Rubrerythrin from Candidatus Competibacteraceae presents a site where aromatic and other nonpolar side chains sit among many carboxylates. The chemical problem for a binder is to cover the greasy groups without stranding the neighboring charges away from water.

Target sequence: MTTLVTLEELLAYAQTMEEEAVERYQELTDLMEVHHQKEIAQLFRTMAQIESKHVDKVAGLAADRDLPHLAPWEHQWLDADSPESVPIGQERYQMSPQQALLLVLGCEERARDFYQSVVDSSPDPAIRQMAAEFAEEERQHAQLLRDWLARLPPDAGKKAGRVDLDEPLAQD

Starting minibinder, 63 residues: MTKEERVKAKLRKMTPAEQLDYLHANAPHTPEDEARYQRARAGKLSWRPTRRLAFGFAMALLR

A model of the two together, with the target as the first chain:
């Protein structure tokens, strides 16, 4: 049976995903600061701010609508991945910068894939256009994360430290 | 309508907190899950474990 995504369902998904993204990036910011990963922490802080603005945009689009609340399994429309992917919380303080980047990259790619599936399946040009815009935003986020991931050595802290050490020669 | 579709229609009218309560009441679960549920109800479980718990109840219910 083919299930068509309504405008309200698209907005509900977007709202859920963007709110979760804000929380995820905020948690990862704190975690990277604990591990003294200043550049990655700043990246995640910036991403949390970007996602916060997307939350506001979706809220504005939804202001006059009665959006459904997604069921727990609807967050998994695009794959079979467990919602228990690498947990972020007090018990899991050992996530590396590489693991954190892979986590959020996966989240961005799954969101992009969902929006693309709406583009590919919706008969409504307005829904297709909105989903395409959301998909492009997720693609840009994923590309930024891939660029950062490609720059990491096996020891991500060394790049940030070496840049700092090379700059302040006059202060030695 | 499938069981999944009927349950989804109900859940879509519930806040996340109400969904958790409904799923807890209607799904088989372990004593460990019961303890986690009680922590969630007391405001002592963070959002990711709470979502994980709701998902687990939902999968058990739809099985």
């Amino acid at each position: 049976m083919t299930t068509l995504v309504t405008l309200e369902e698209l907005l509900a998904y977007a709202q859920t995903m963007e709110e979760e993204a804000v929380e995820r990036y905020q948690e990862l910011t704190d975690l990277m600061e604990v591990h003294h990963q200043k550049e990655i922490a700043q990246l995640f802080r910036t991403m949390a701010q970007i996602e916060s603005k997307h939350v506001d945009k979706v809220a504005g689009l939804a202001a006059d609508r009665d959006l459904p609340h997604l069921a727990p399994w609807e967050h998994q429309w695009l794959d079979a991945d467990s919602p228990e992917s690498v947990p972020i919380g007090q018990e899991r303080y050992q996530m590396s910068p590489q693991q954190a980047l892979l986590l959020v990259l996966g989240c961005e790619e799954r969101a992009r894939d969902f929006y693309q599936s709406v583009v590919d399946s919706s008969p409504d040009p307005a829904i297709r256009q909105m989903a395409a815009e959301f998909a492009e935003e997720e693609r840009q986020h994923a590309q930024l994360l891939r660029d950062w991931l490609a720059r990491l050595p096996p020891d991500a802290g060394k790049k940030a430290g070496r840049v700092d050490l090379d700059e302040p020669l006059a202060q030695d | 309508m499938t069981k999944e579709e009927r349950v989804k229609a109900k859940l879509r009218k519930m806040t996340p907190a109400e969904q958790l309560d409904y799923l807890h009441a209607n799904a088989p679960h372990t004593p460990e899950d019961e303890a986690r549920y009680q922590r969630a109800r007391a405001g002592k479980l963070s959002w990711r474990p709470t979502r994980r718990l709701a998902f687990g109840f939902a999968m058990a219910l739809l099985r």

At the start, binder helices 1 and 4 surround target W73, while helix 2 meets target L70 and P72. Binder side chains also reach two groups of target glutamates: E9 and E74 from helix 1, and E20, E23 and E27 from helix 4. All structures and binding effects described here are computed, not measured.

## Variant 1: E4M and L11I

Once E4M and L11I are made in helix 1, the binder is predicted to grip the target far more loosely than the starting design does. Originally, E4 hydrogen-bonds to target W73 and rests against it, while L11 covers target A71 and W73. Methionine lacks the carboxylate, and isoleucine branches closer to the backbone. Either could spoil the fit, but the variant has no reliable pose to examine. Both mutations are dropped.

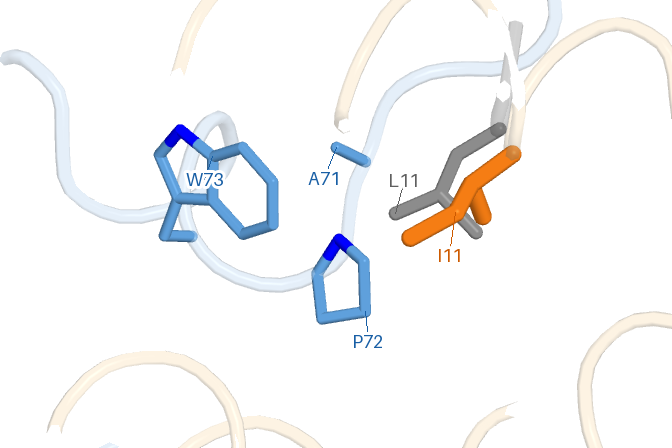
L11I near target A71, P72 and W73, laid onto the earlier pose, with the old side chain gray, the new one orange and target residues blue. In every panel, a dashed line is a polar contact in that particular model; the text goes by what most predictions agree on, which may be fewer bonds.

## Variant 2: P49Q

As a result of P49Q in helix 4, predicted affinity roughly holds. Neither proline nor glutamine makes a lasting target contact here. Elsewhere, binder R48 gains packing against target E20 and binder A58 loses it against target P72. The starting design remains the best so far.

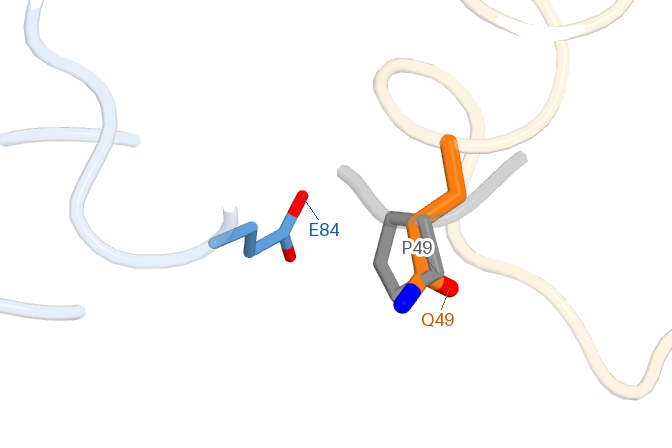
P49Q, shown with target E84.

## Variant 3: P16D and R51G

Under P16D and R51G, the interface is expected to become far weaker. P16 in helix 2 only grazes target H69, whereas R51 in helix 4 lies against target E20 and H75 and forms a salt bridge with E20. Glycine removes that side chain and may loosen the helix, while aspartate adds negative charge near an acidic surface. No dependable pose emerges, the two effects cannot be separated, and neither mutation is kept.

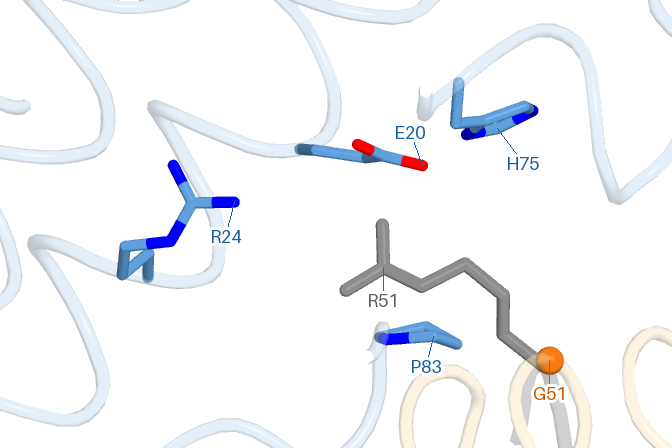
R51G laid onto the earlier pose, with target E20, R24, H75 and P83.

## Variant 4: R36L and W47K

With R36L and W47K in place, the modelled binder grips more tightly than the starting design. Position 36 in helix 3 has no consistent target contact before or after. In helix 4, W47 lies against target E20 and E23 and hydrogen-bonds to E27; K47 instead forms a salt bridge with target E19 and a backbone hydrogen bond to E23. Binder R48 also gains contacts, including a salt bridge with target E20. A cation plausibly suits this acidic patch better than an indole, though neither mutation is tested alone. Both are carried forward.

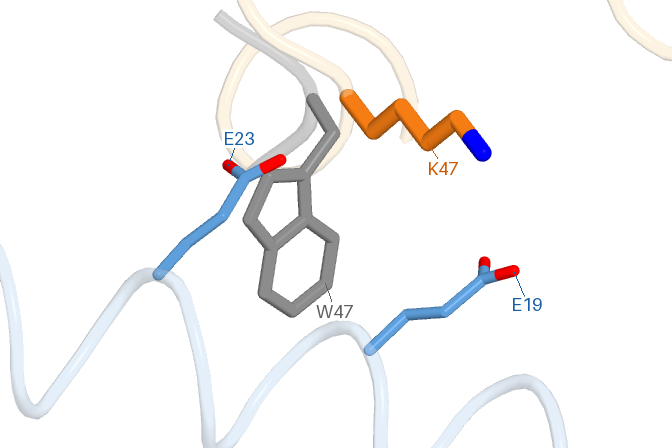
W47K near target E19 and E23, with the old binder laid onto the new pose.

## Variant 5: K8D and R52A

As a result of K8D and R52A, computed affinity decreases sharply. In the best design so far, K8 in helix 1 lies along target W73 and E74, and R52 in helix 4 pairs with target D79 and D81. Aspartate would bring a like charge toward E74, and alanine cannot form salt bridges. These are likely costs, but the variant cannot be placed with confidence. It is set aside.

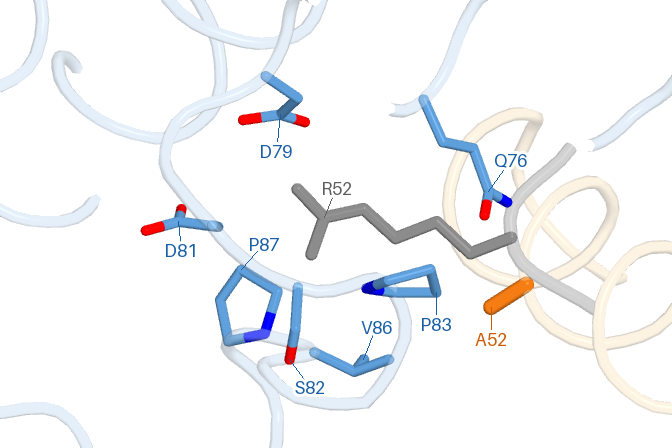
R52A, with nearby target residues including D79 and D81.

## Variant 6: R12E and A58V

Under R12E and A58V, the predicted interface becomes much weaker. R12 in helix 1 forms salt bridges with target E9 and E74 and touches P68, so reversing its charge probably causes repulsion. A58 in helix 4 sits against target P72 and W73, where valine may be too bulky. The binding geometry is unresolved, and neither mutation is retained.

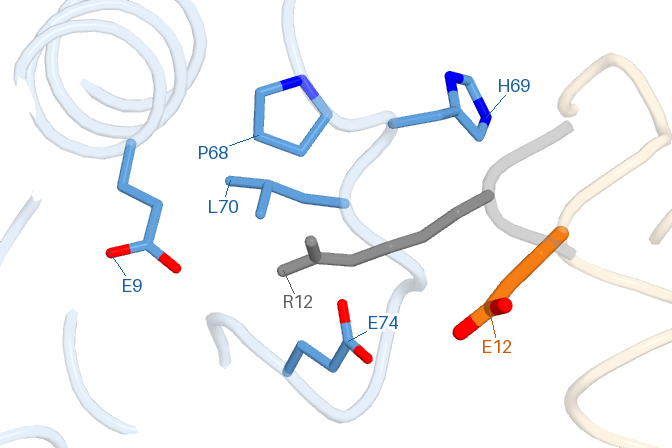
R12E among target E9, P68, H69, L70 and E74.

## Variant 7: K8Y

Once K8Y is made, the binder is expected to hold the target far more loosely than the best design so far does. K8 contacts target W73 and E74, but the variant adopts a different pose. There Y8 lies against target H35, Y93 and Q94, hydrogen-bonding to H35 and the Y93 backbone. This suggests that the original site suits a slender, positive side chain better than a neutral ring. Lysine stays.

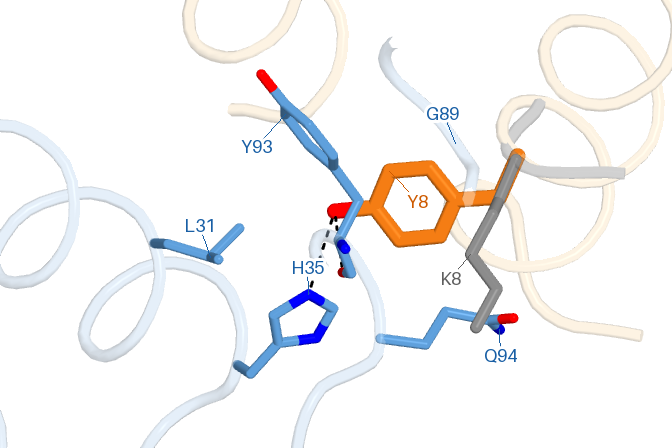
K8Y near target H35, Y93 and Q94, with the old binder laid onto the new pose.

## Variant 8: R52M

Following R52M, predicted affinity is about unchanged. The salt bridges from R52 to target D79 and D81 disappear, and methionine only brushes target S82. Binder K47 and R48 also lose their bridges to target E19 and E20, respectively. The contacts do not explain why this costs so little, although exposed ion pairs often add little in water. R52M is not adopted.

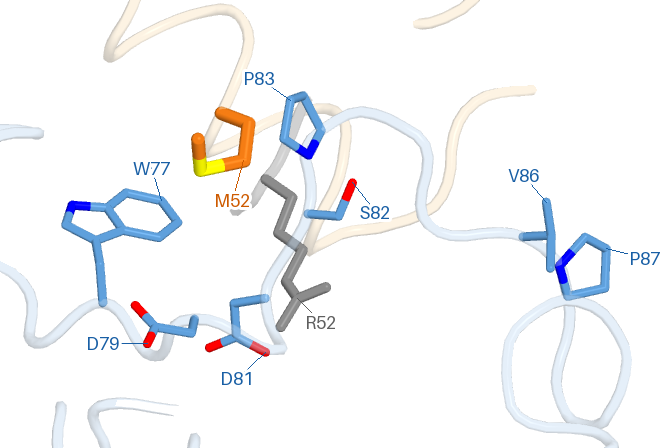
R52M, with target residues including D79, D81 and S82.

## Variant 9: K8R and Q19I

Under K8R and Q19I, the modelled interface becomes far weaker. Arginine preserves the charge of K8 but brings a broader tip to target W73 and E74. Q19 in helix 2 hydrogen-bonds to the backbone of target H69, which an isoleucine side chain cannot do. No trustworthy pose results, and either mutation could be responsible. Both are discarded.

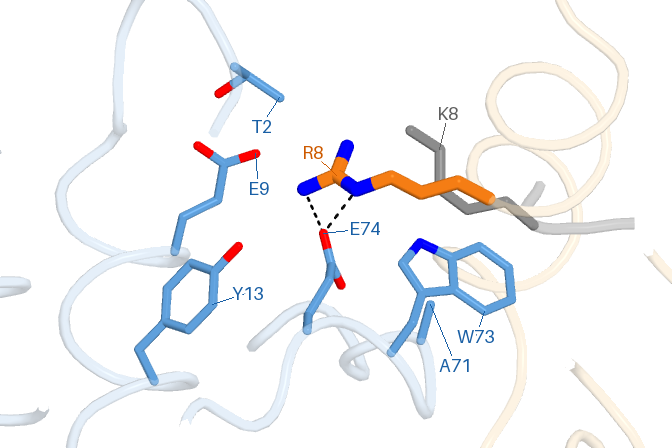
K8R, with target residues including E9, W73 and E74.

## Variant 10: K8I and K47T

Once K8I and K47T are made, the predicted grip is much looser than that of the best design so far. K8 lies against target W73 and E74, while K47 pairs with target E19 and makes a backbone hydrogen bond to E23. Both replacements are shorter, uncharged and beta-branched, which may cost reach, attraction and helix stability. The variant finds no convincing pose, and both lysines remain.

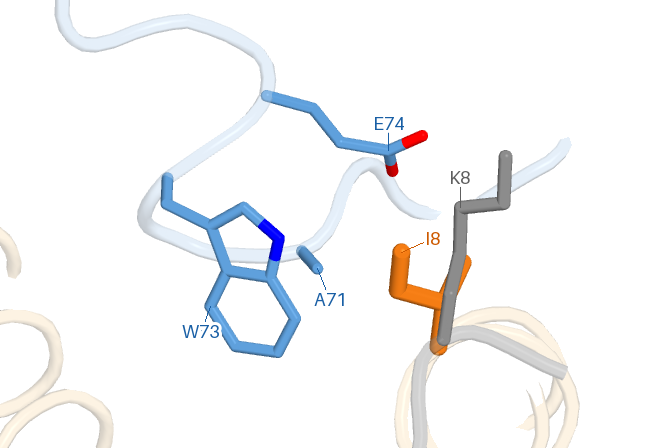
K8I beside target A71, W73 and E74.

## Variant 11: R48Y and M59W

As a result of R48Y and M59W in helix 4, computed affinity decreases. R48 forms salt bridges with target E20 and E27 despite the nearby positive charge of target R24; tyrosine merely skims E23, R24 and E27. M59 rests on target W73, whereas tryptophan finds no stable contact. Binder R51 and F55 also lose packing against target H75 and Q76, respectively. The rings seem to fit less well than the flexible chains, though their separate costs are unknown. Neither is kept.

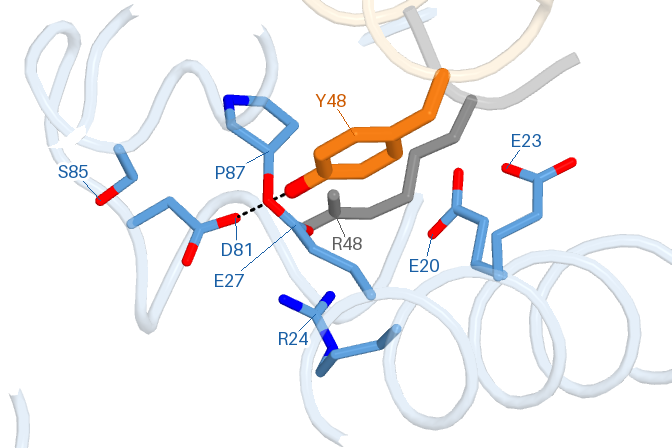
R48Y, with target residues including E20, E23, R24 and E27.

## Variant 12: T15S

Under T15S, the interface is predicted to become neither stronger nor weaker. Both residues make only glancing contact with target H69 from a binder loop, so the threonine methyl group appears to matter little. Binder R51 loses its packing against target H75 without evident cost. The best design so far keeps T15.

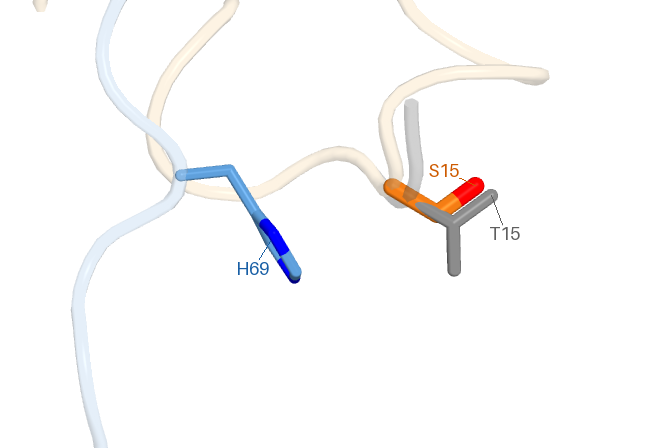
T15S beside target H69.

## Variant 13: A58M

Once A58M is made, the binder is expected to grip far more loosely than the best design so far. The A58 methyl group sits directly against target P72 and W73, and with methionine no reliable pose is found. A longer side chain probably keeps helix 4 from seating closely, which would also fit the result of the variant containing A58V. Alanine stays.

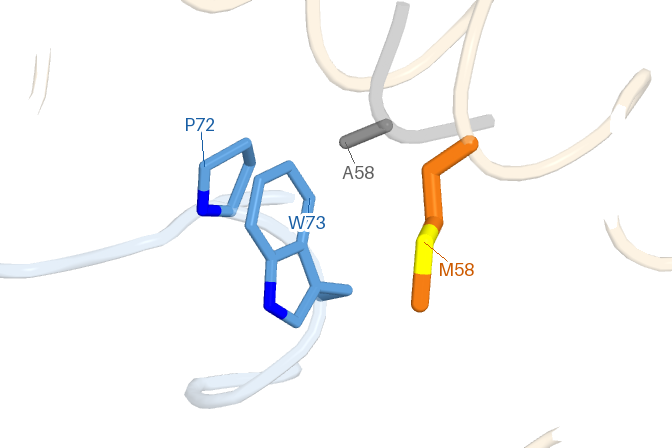
A58M beside target P72 and W73.

## Variant 14: L11D and L62I

As a result of L11D and L62I, predicted affinity falls steeply. Both leucines touch target W73, from helices 1 and 4, and L11 also meets target A71. Burying aspartate there would be costly, and isoleucine may alter the fit against the ring. Without a dependable pose or single mutations, the loss cannot be apportioned. Both leucines are retained.

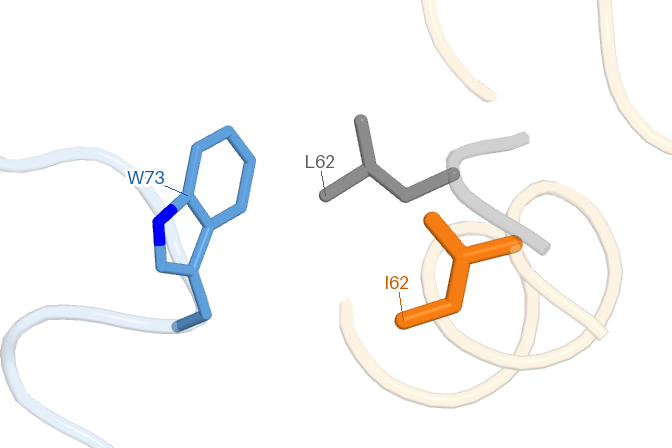
L62I laid onto the earlier pose, beside target W73.

## Variant 15: P49Q with L36 and K47 present

Under P49Q, the modelled interface becomes far stronger than that of the best design so far. P49 touches target I88; glutamine keeps that contact and adds packing and a hydrogen bond to target E91. Binder L36 now reaches I88, and binder R51 and R52 gain salt bridges with target D79 and E91, respectively. The bridges from binder K47 to target E19 and from binder R48 to target E20 are lost.

The same mutation makes little difference in variant 2, so its benefit appears to depend on R36L, W47K or both, perhaps because they bring position 49 within reach of the target loop. P49Q is carried forward.

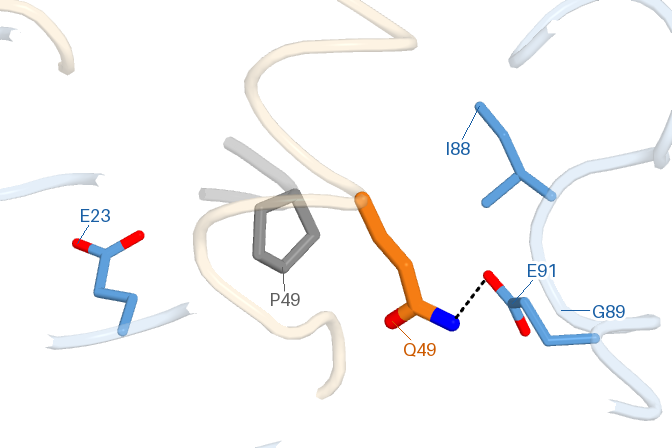
P49Q with target E23, I88, G89 and E91.

## Variant 16: R12Y

Once R12Y is made, the computed grip is looser than that of the best design so far. Tyrosine preserves packing against target P68 and the backbone-to-backbone hydrogen bond with H69. It also lies against target H69, L70 and E74 and hydrogen-bonds to E74, while binder K8 gains a salt bridge to E74. These additions apparently fail to replace the arginine's salt bridges with target E9 and E74. R12 stays.

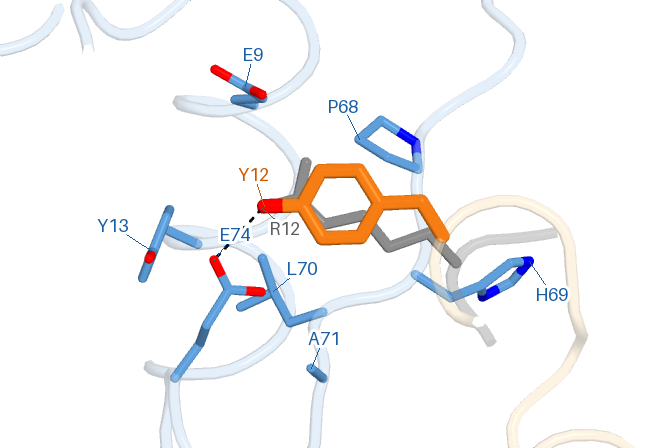
R12Y, with target residues including E9, P68, H69 and E74.

## Variant 17: L11R and R12E

As a result of L11R and R12E, expected affinity decreases greatly. Arginine puts a charge where L11 covers target A71 and W73, and glutamate would face target E9 and E74, the partners of R12. The variant has no credible pose, but moving the positive charge one residue along evidently does not compensate. Neither mutation is kept.

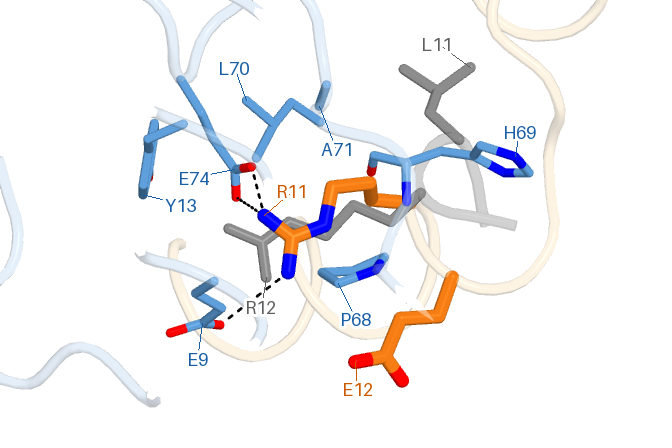
L11R and R12E, with target residues including E9, A71, W73 and E74.

## What the predictions favor

The best design overall is variant 15, which carries R36L, W47K and P49Q. It is predicted to bind far better than the start, and its interface is modelled with confidence.

Final sequence: MTKEERVKAKLRKMTPAEQLDYLHANAPHTPEDEALYQRARAGKLSKRQTRRLAFGFAMALLR

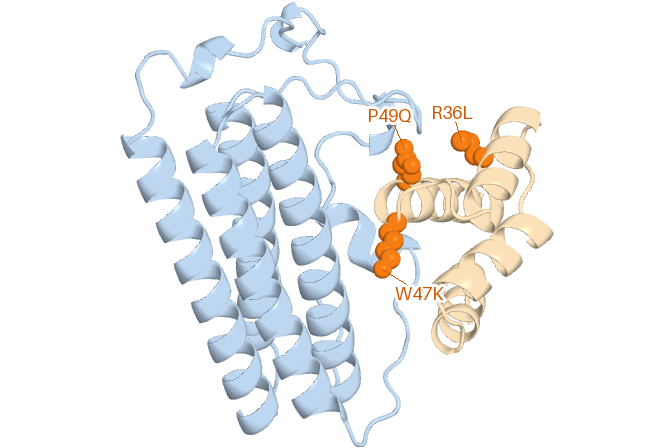
The final complex, with the target pale blue, the binder pale orange and side chains that differ from the start as orange spheres.

The predictions favor a close-fitting pocket around target W73, lined by binder E4, V7, K8, L11, F55, A58, M59 and L62. Single mutations support lysine at position 8 and a very small side chain at 58. The case for nonpolar L11, M59 and L62 rests on contacts and paired mutations. Beside this pocket, arginine at binder position 12 suits target E9 and E74, and binder Q19 supplies hydrogen bonds to the target backbone.

Along the acidic target helix, the favored design offers flexible cations: binder K47 lies against E23, R48 pairs with E27, and R51 pairs with E20 and E23. Individual salt bridges here shift between variants and are not all needed. At the target loop, binder L36 and L53 cover I88, and a polar Q49 engages E91 when L36 and K47 are present. Binder R52 also pairs with E91, though it tolerates methionine before Q49 is introduced.

The predictions argue against bulk at binder position 58 and tyrosine at 8 or 12. With less certainty, because the mutations come in pairs, they also disfavor acids at 8 or 12, any charge at 11, and loss of the arginines at 48 and 51.